The target was a ubiquinol-cytochrome c chaperone domain-containing protein from a Geminicoccaceae bacterium, possibly just one domain of it: MIQGGWLSGWFRGRGERARLRETAAELYRGVVREARRPCLYARFGVPDTTDGRLEMIMLFAALVMRRLKKEGHGGEALAQELFDLMFADVDRNFREQGVSDISVGKHVKRAVSTFMARTVHVEQALAANEPEALAGTIRRNLRVEQGMDEVAASLVAYDRLLADWPHQRLIEGAVPEQGQRD

The starting design was a 65-residue minibinder: MTAEELVLEAAYEYGKLALKFYLGMELDEDEKEYYRSFIEKLKEDFPEEAQELIDFAKEHFPDVL

In silico complex, binder last:
Amino acid sequence: MIQGGWLSGWFRGRGERARLRETAAELYRGVVREARRPCLYARFGVPDTTDGRLEMIMLFAALVMRRLKKEGHGGEALAQELFDLMFADVDRNFREQGVSDISVGKHVKRAVSTFMARTVHVEQALAANEPEALAGTIRRNLRVEQGMDEVAASLVAYDRLLADWPHQRLIEGAVPEQGQRD
Amino acid sequence: MTAEELVLEAAYEYGKLALKFYLGMELDEDEKEYYRSFIEKLKEDFPEEAQELIDFAKEHFPDVL
Repeated sequence: MIQGGWLSGWFRGRGERARLRETAAELYRGVVREARRPCLYARFGVPDTTDGRLEMIMLFAALVMRRLKKEGHGGEALAQELFDLMFADVDRNFREQGVSDISVGKHVKRAVSTFMARTVHVEQALAANEPEALAGTIRRNLRVEQGMDEVAASLVAYDRLLADWPHQRLIEGAVPEQGQRD
Repeated sequence: MTAEELVLEAAYEYGKLALKFYLGMELDEDEKEYYRSFIEKLKEDFPEEAQELIDFAKEHFPDVL
């Protein structure tokens, strides 16, 4: 009796890796789309600076990581691919801003550490149902004195959309889209 | 591999390890050997980066070292 699983596994392994990368790329495009929603900047007060844009990308990526964690096995592989794509993009952006080859590693390391801290923080705030704590952390991170309640509310709402998001849509690389405004 | 490339790789590998911990993943024997080897390579020129990985692994993946 020959198990088709291990022979199929070899062929699926090469196709699966390519599909994982493609899916992760779609997930990352969705993260960037949500992080670039004009309302975050025009109405909710996020500074439209490199730091403000990166903070939003990190927060929405953290929500997607949280959703992928709940998927278990399939989600773990996607989360690792998403991490790789995100930080390749971060590395590229630093170099495009003129960060030297000698310095870029330190900048990327700081960004990685920041992202992992954000991921843990966001999970803790959501688990405790403390959106004001999330808003306070965002204010501190962006060095703004007021606001961020609408940003925190947007993150809470998006986490709820992600929690209900179907497995099939996720493995196709789709994440929820929070309405577009002209 | 240049020294600049190794520092950048160290940043990525730290984050990947932190992400694996966040996700509740375990390391298989090949992954453990990879990290042991990578840490040894890093020690020569980047002892602080190597120590950061060592400290994280000791706390969260004790079987690596």

The site was mostly helical, with nonpolar target residues such as M65, F83, F87 and M116 among charged ones such as K69, D84 and K109. The binder laid its first helix across this surface, while E52 on its third helix reached target K109. Every structure and outcome here came from computer prediction, and none was measured in a laboratory.

The first mutant was L19I/K20F, and its predicted binding was far weaker. Binder L19 had rested against target M65, Q80, F83 and M116, and K20 had hydrogen-bonded to Q80. Isoleucine branches closer to the backbone and phenylalanine cannot make that bond, but with no reliable placement for the mutant, neither could be singled out. The starting design stayed.

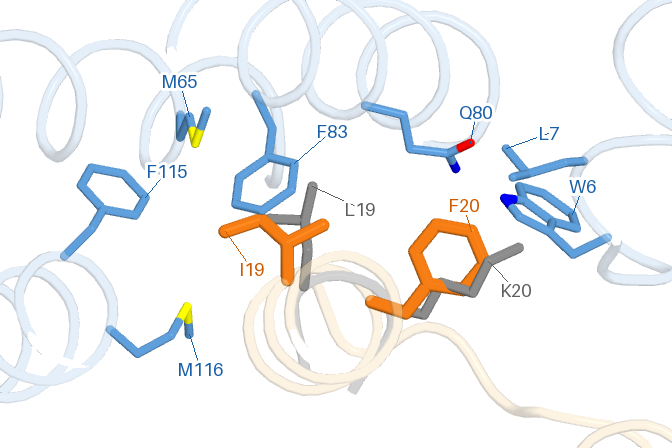
L19I/K20F near target M65, Q80, F83 and M116, with old side chains gray, new ones orange and target residues blue. These views use one predicted model apiece and draw its polar contacts as dashes; some don't hold up in repeat predictions, and the text doesn't count them.

Modeling suggested that, upon V7Y, the binder gained affinity. On the first helix, valine had touched only target G105, whereas tyrosine also reached K106 and K109. Its ring probably suited the exposed surface at the glycine and the lysines' hydrocarbon stems. Binder E49 also gained a salt bridge to K109, although E4 and L8 lost some packing. This became the best design so far.

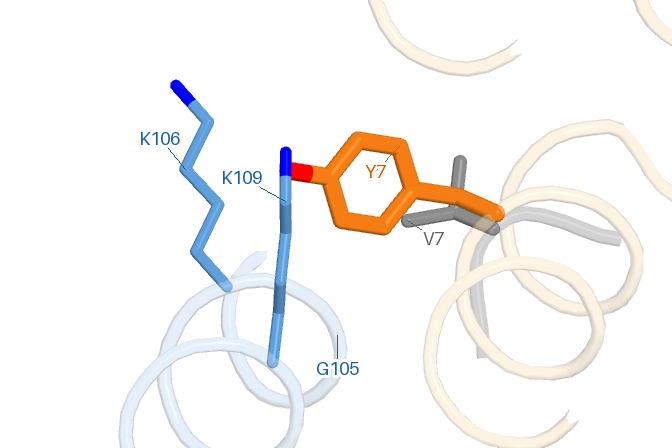
V7Y with target G105, K106 and K109.

Swapping in L19F/E49R was predicted to leave a much weaker binder, and the model found no convincing complex. Phenylalanine may have crowded the space leucine filled, or arginine may have repelled target K109, the former partner of E49. The pair was dropped.

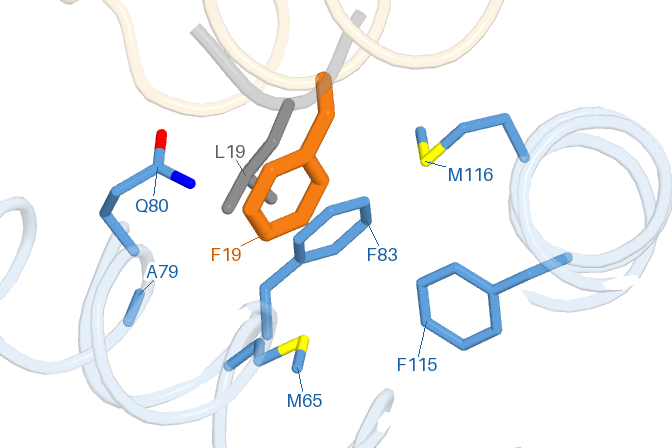
L19F among target M65, A79, Q80, F83 and M116.

Following E4D/Y12I, computed binding was enhanced. Binder position 4 only grazed target D101 and I102 with either acid. Tyrosine 12 had leaned on target F87 and V108 and hydrogen-bonded to D91, while isoleucine kept only F87. Meanwhile, binder K16 gained packing against Q80 and D84 and a backbone hydrogen bond to Q80. A smaller residue may have let the helix settle, though the credit belonged to the pair. Both joined V7Y in the best design so far, the parent of the next mutant.

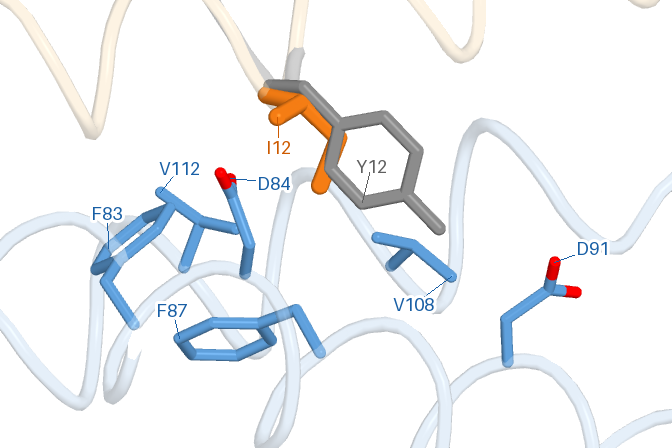
Y12I beside target F87, D91 and V108.

The Y22F/K41D substitutions sharply reduced predicted affinity and were discarded. Binder Y22 had nestled against target M65, K69, T119 and E123, with hydrogen bonds to K69 and E123. K41, on the second helix, had no consistent target partner. The mutant could not be placed reliably, so its contacts offered no explanation.

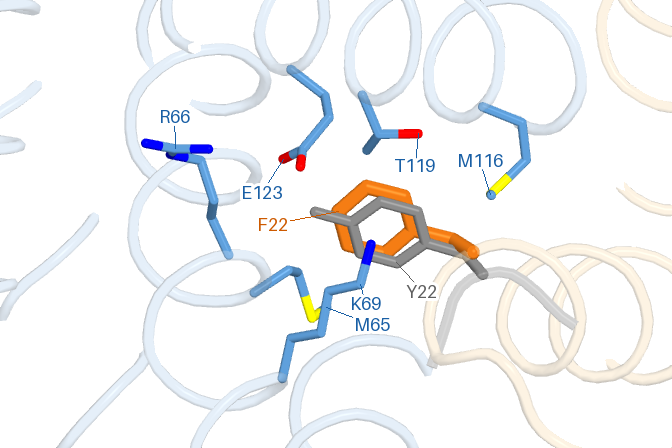
Y22F with target M65, K69, T119 and E123.

The sequence containing Y22N/L23A bound far more loosely in the model and was also set aside. Asparagine merely brushed target K69, M116 and T119. Alanine hardly reached K69 and E76, where leucine had packed against both and A79. Shrinking these neighbors probably stripped too much nonpolar surface from the end of the helix, despite new contacts from binder I12 and M25.

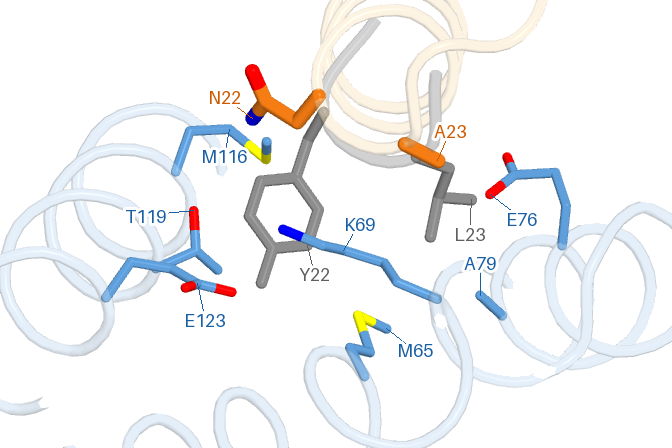
Y22N/L23A near target M65, K69, E76, A79 and E123.

Predicted binding after A18S was about the same. Both residues lay against target M116, so this first-helix position apparently tolerated a small polar group. Alanine was retained.

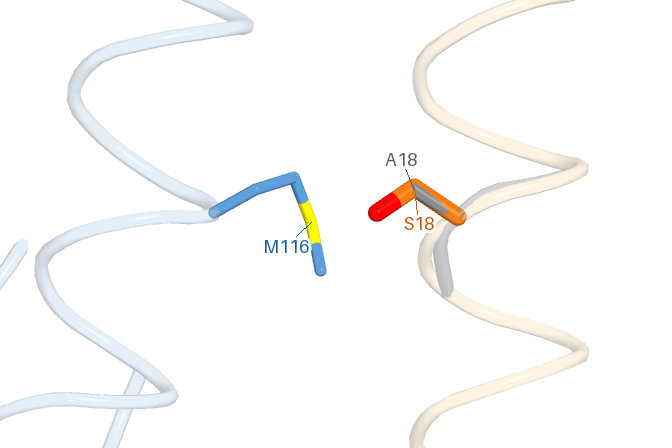
A18S against target M116.

Modeling suggested that, with Y22F alone, the binder roughly retained its affinity. Phenylalanine lost the hydrogen bond to target E123 but preserved the ring's packing and the backbone bond to K69, and added R66. The hydroxyl therefore seemed dispensable, and the earlier Y22F/K41D loss pointed to K41D or the combination. With no gain, tyrosine stayed.

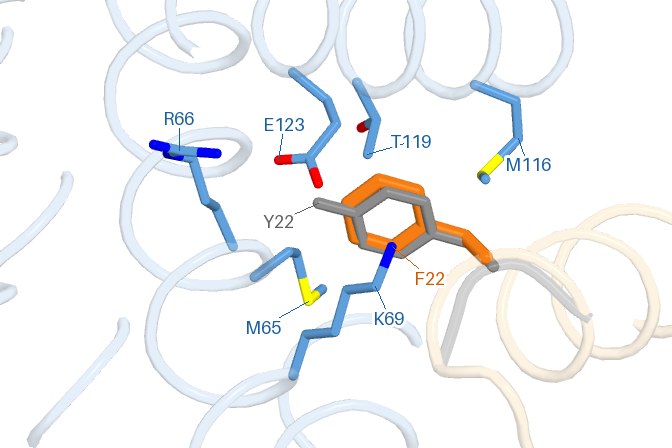
Y22F among target M65, R66, K69, T119 and E123.

Introducing L19Q/M25N was expected to leave a far weaker binder. Glutamine formed hydrogen bonds to target A79 and Q80 but lost M116, and asparagine, in the loop after the first helix, added a hydrogen bond to E76. Binder Y22 lost its packing on M65 and E123, and K20 on Q80. The new polar bonds apparently could not repay the lost packing, and neither substitution was kept.

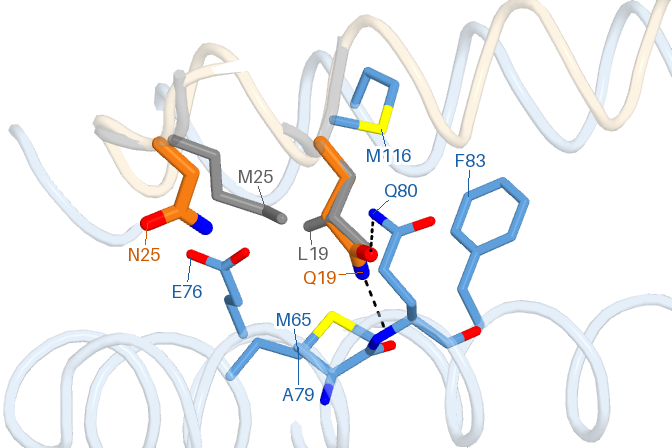
L19Q/M25N with target M65, E76, A79, Q80 and M116.

Following E52Q, modeled binding was essentially unaltered. The salt bridge to target K109 became a hydrogen bond, suggesting that a neutral polar partner sufficed, perhaps because binder E49 still supplied a negative charge. Glutamate stayed.

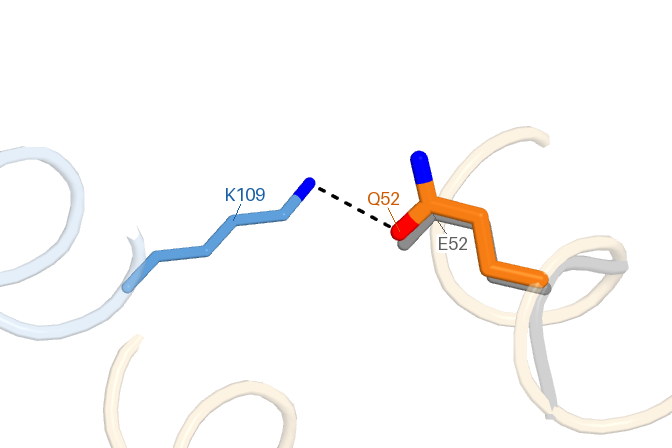
E52Q facing target K109.

The Y7Q/K16Y substitutions reduced computed affinity. Glutamine only skimmed target I102, G105 and K106, where the ring had packed firmly. Tyrosine 16 replaced the salt bridge to target D84 with a hydrogen bond and lost Q80. The binder also shifted, taking I12 off target F87 and L23 off A79. Either substitution could have caused this, and neither went forward.

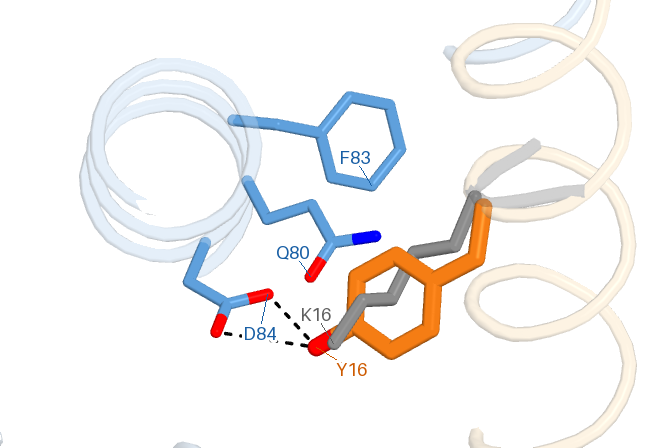
K16Y beside target Q80, F83 and D84.

The sequence containing Y22R was predicted to bind much more loosely. Arginine kept the backbone hydrogen bond to target K69 but lay against M116 and V120, abandoning the ring's packing partners and forming no salt bridge with E123. Binder K16 and L19 lost contacts too. Since phenylalanine had been tolerated, the aromatic ring was probably what mattered. Tyrosine remained.

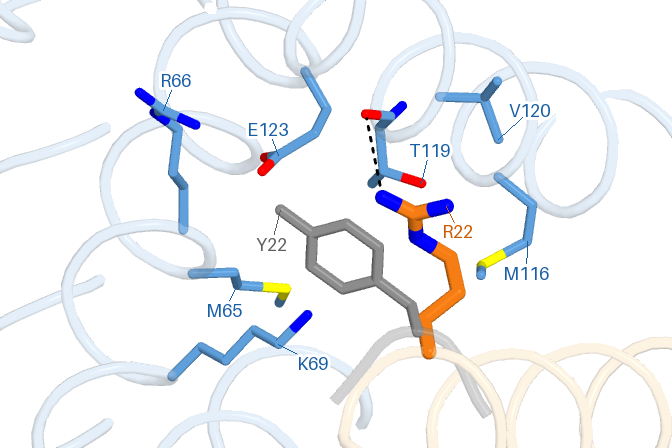
Y22R among target M65, K69, M116, V120 and E123.

Computed binding after L23E was far weaker, with no dependable arrangement of the complex. Leucine had sat against target K69, E76 and A79. A carboxylate there would plausibly be costly to bury and be repelled by E76, despite the nearby lysine. Leucine was kept.

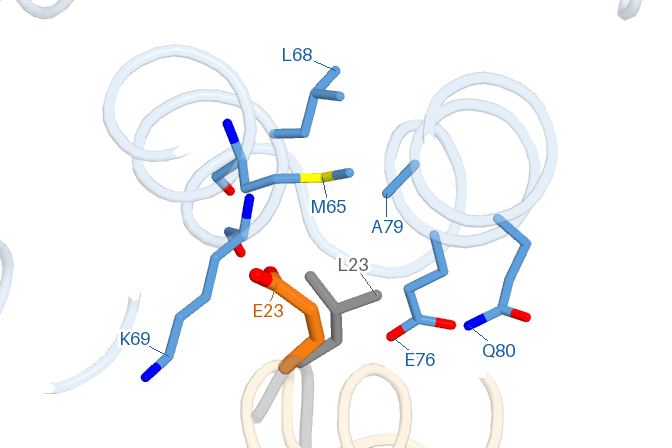
L23E, overlaid on the earlier design's pose, with target K69, E76 and A79.

Modeling suggested that, upon A11Y, the binder lost much of its affinity. Alanine had tucked against target K109, and tyrosine kept that contact and added a hydrogen bond. However, K109 lost its packing with binder Y7 and its salt bridges to E49 and E52. The bulky ring seemed to displace better partners, so alanine stayed.

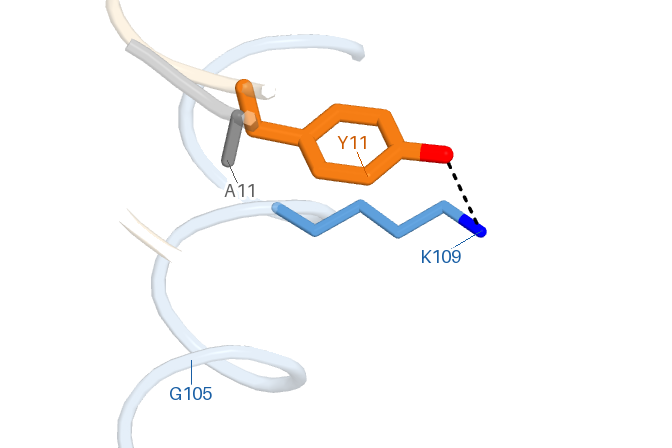
A11Y with target G105 and K109.

Swapping in D4E/Y7V was predicted to leave a weaker binder, and it was not adopted. Glutamate packed more fully on target D101 and I102, but valine reached only G105, giving up K106 and K109. This agreed with the earlier predicted gain from V7Y alone.

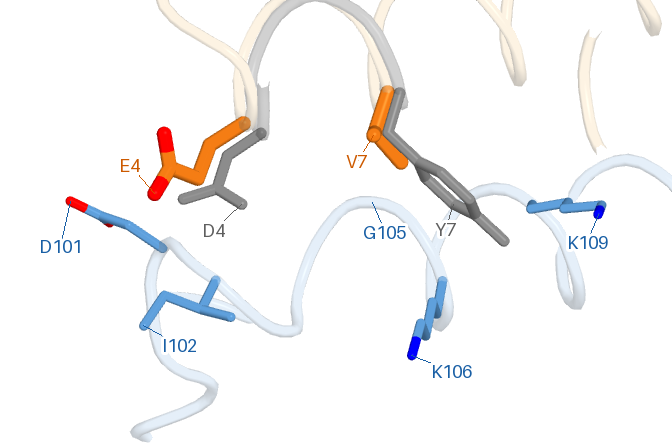
D4E/Y7V with target D101, I102, G105, K106 and K109.

The best design overall carried E4D/V7Y/Y12I, had a confidently modeled interface, and was predicted to bind far better than the starting design: MTADELYLEAAIEYGKLALKFYLGMELDEDEKEYYRSFIEKLKEDFPEEAQELIDFAKEHFPDVL

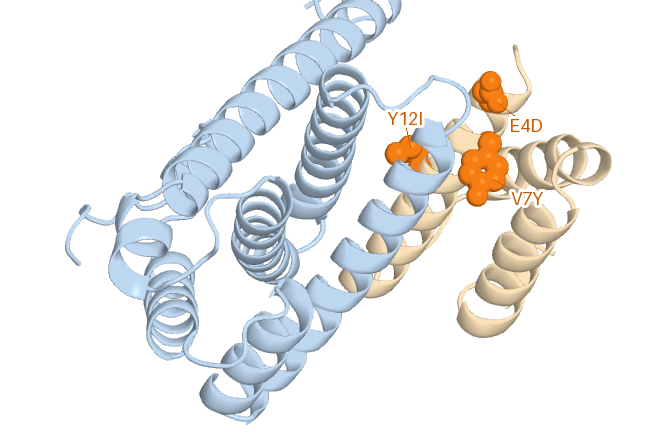
The final complex, with the target pale blue, the binder pale orange and side chains that differ from the start as orange spheres.

For this target, the predictions favored a helix presenting an aromatic ring at binder position 22 against target M65, K69 and T119, and leucine at 23 against K69, E76 and A79. They also favored keeping L19 against M65, F83 and M116, and K16 paired with D84, though these were changed only alongside other positions. Isoleucine at 12, against F87, did well together with E4D. Around target K109, the preference was for tyrosine at 7, a small residue at 11, and E49 and E52 as partners, with glutamine acceptable at 52. Position 18 accepted alanine or serine.

The predictions argued against bulk at 11, arginine at 22, an acid at 23, shrinking 22 and 23 together, and making K41D alongside Y22F. Throughout, a new hydrogen bond was a poor trade when it came at the expense of established packing.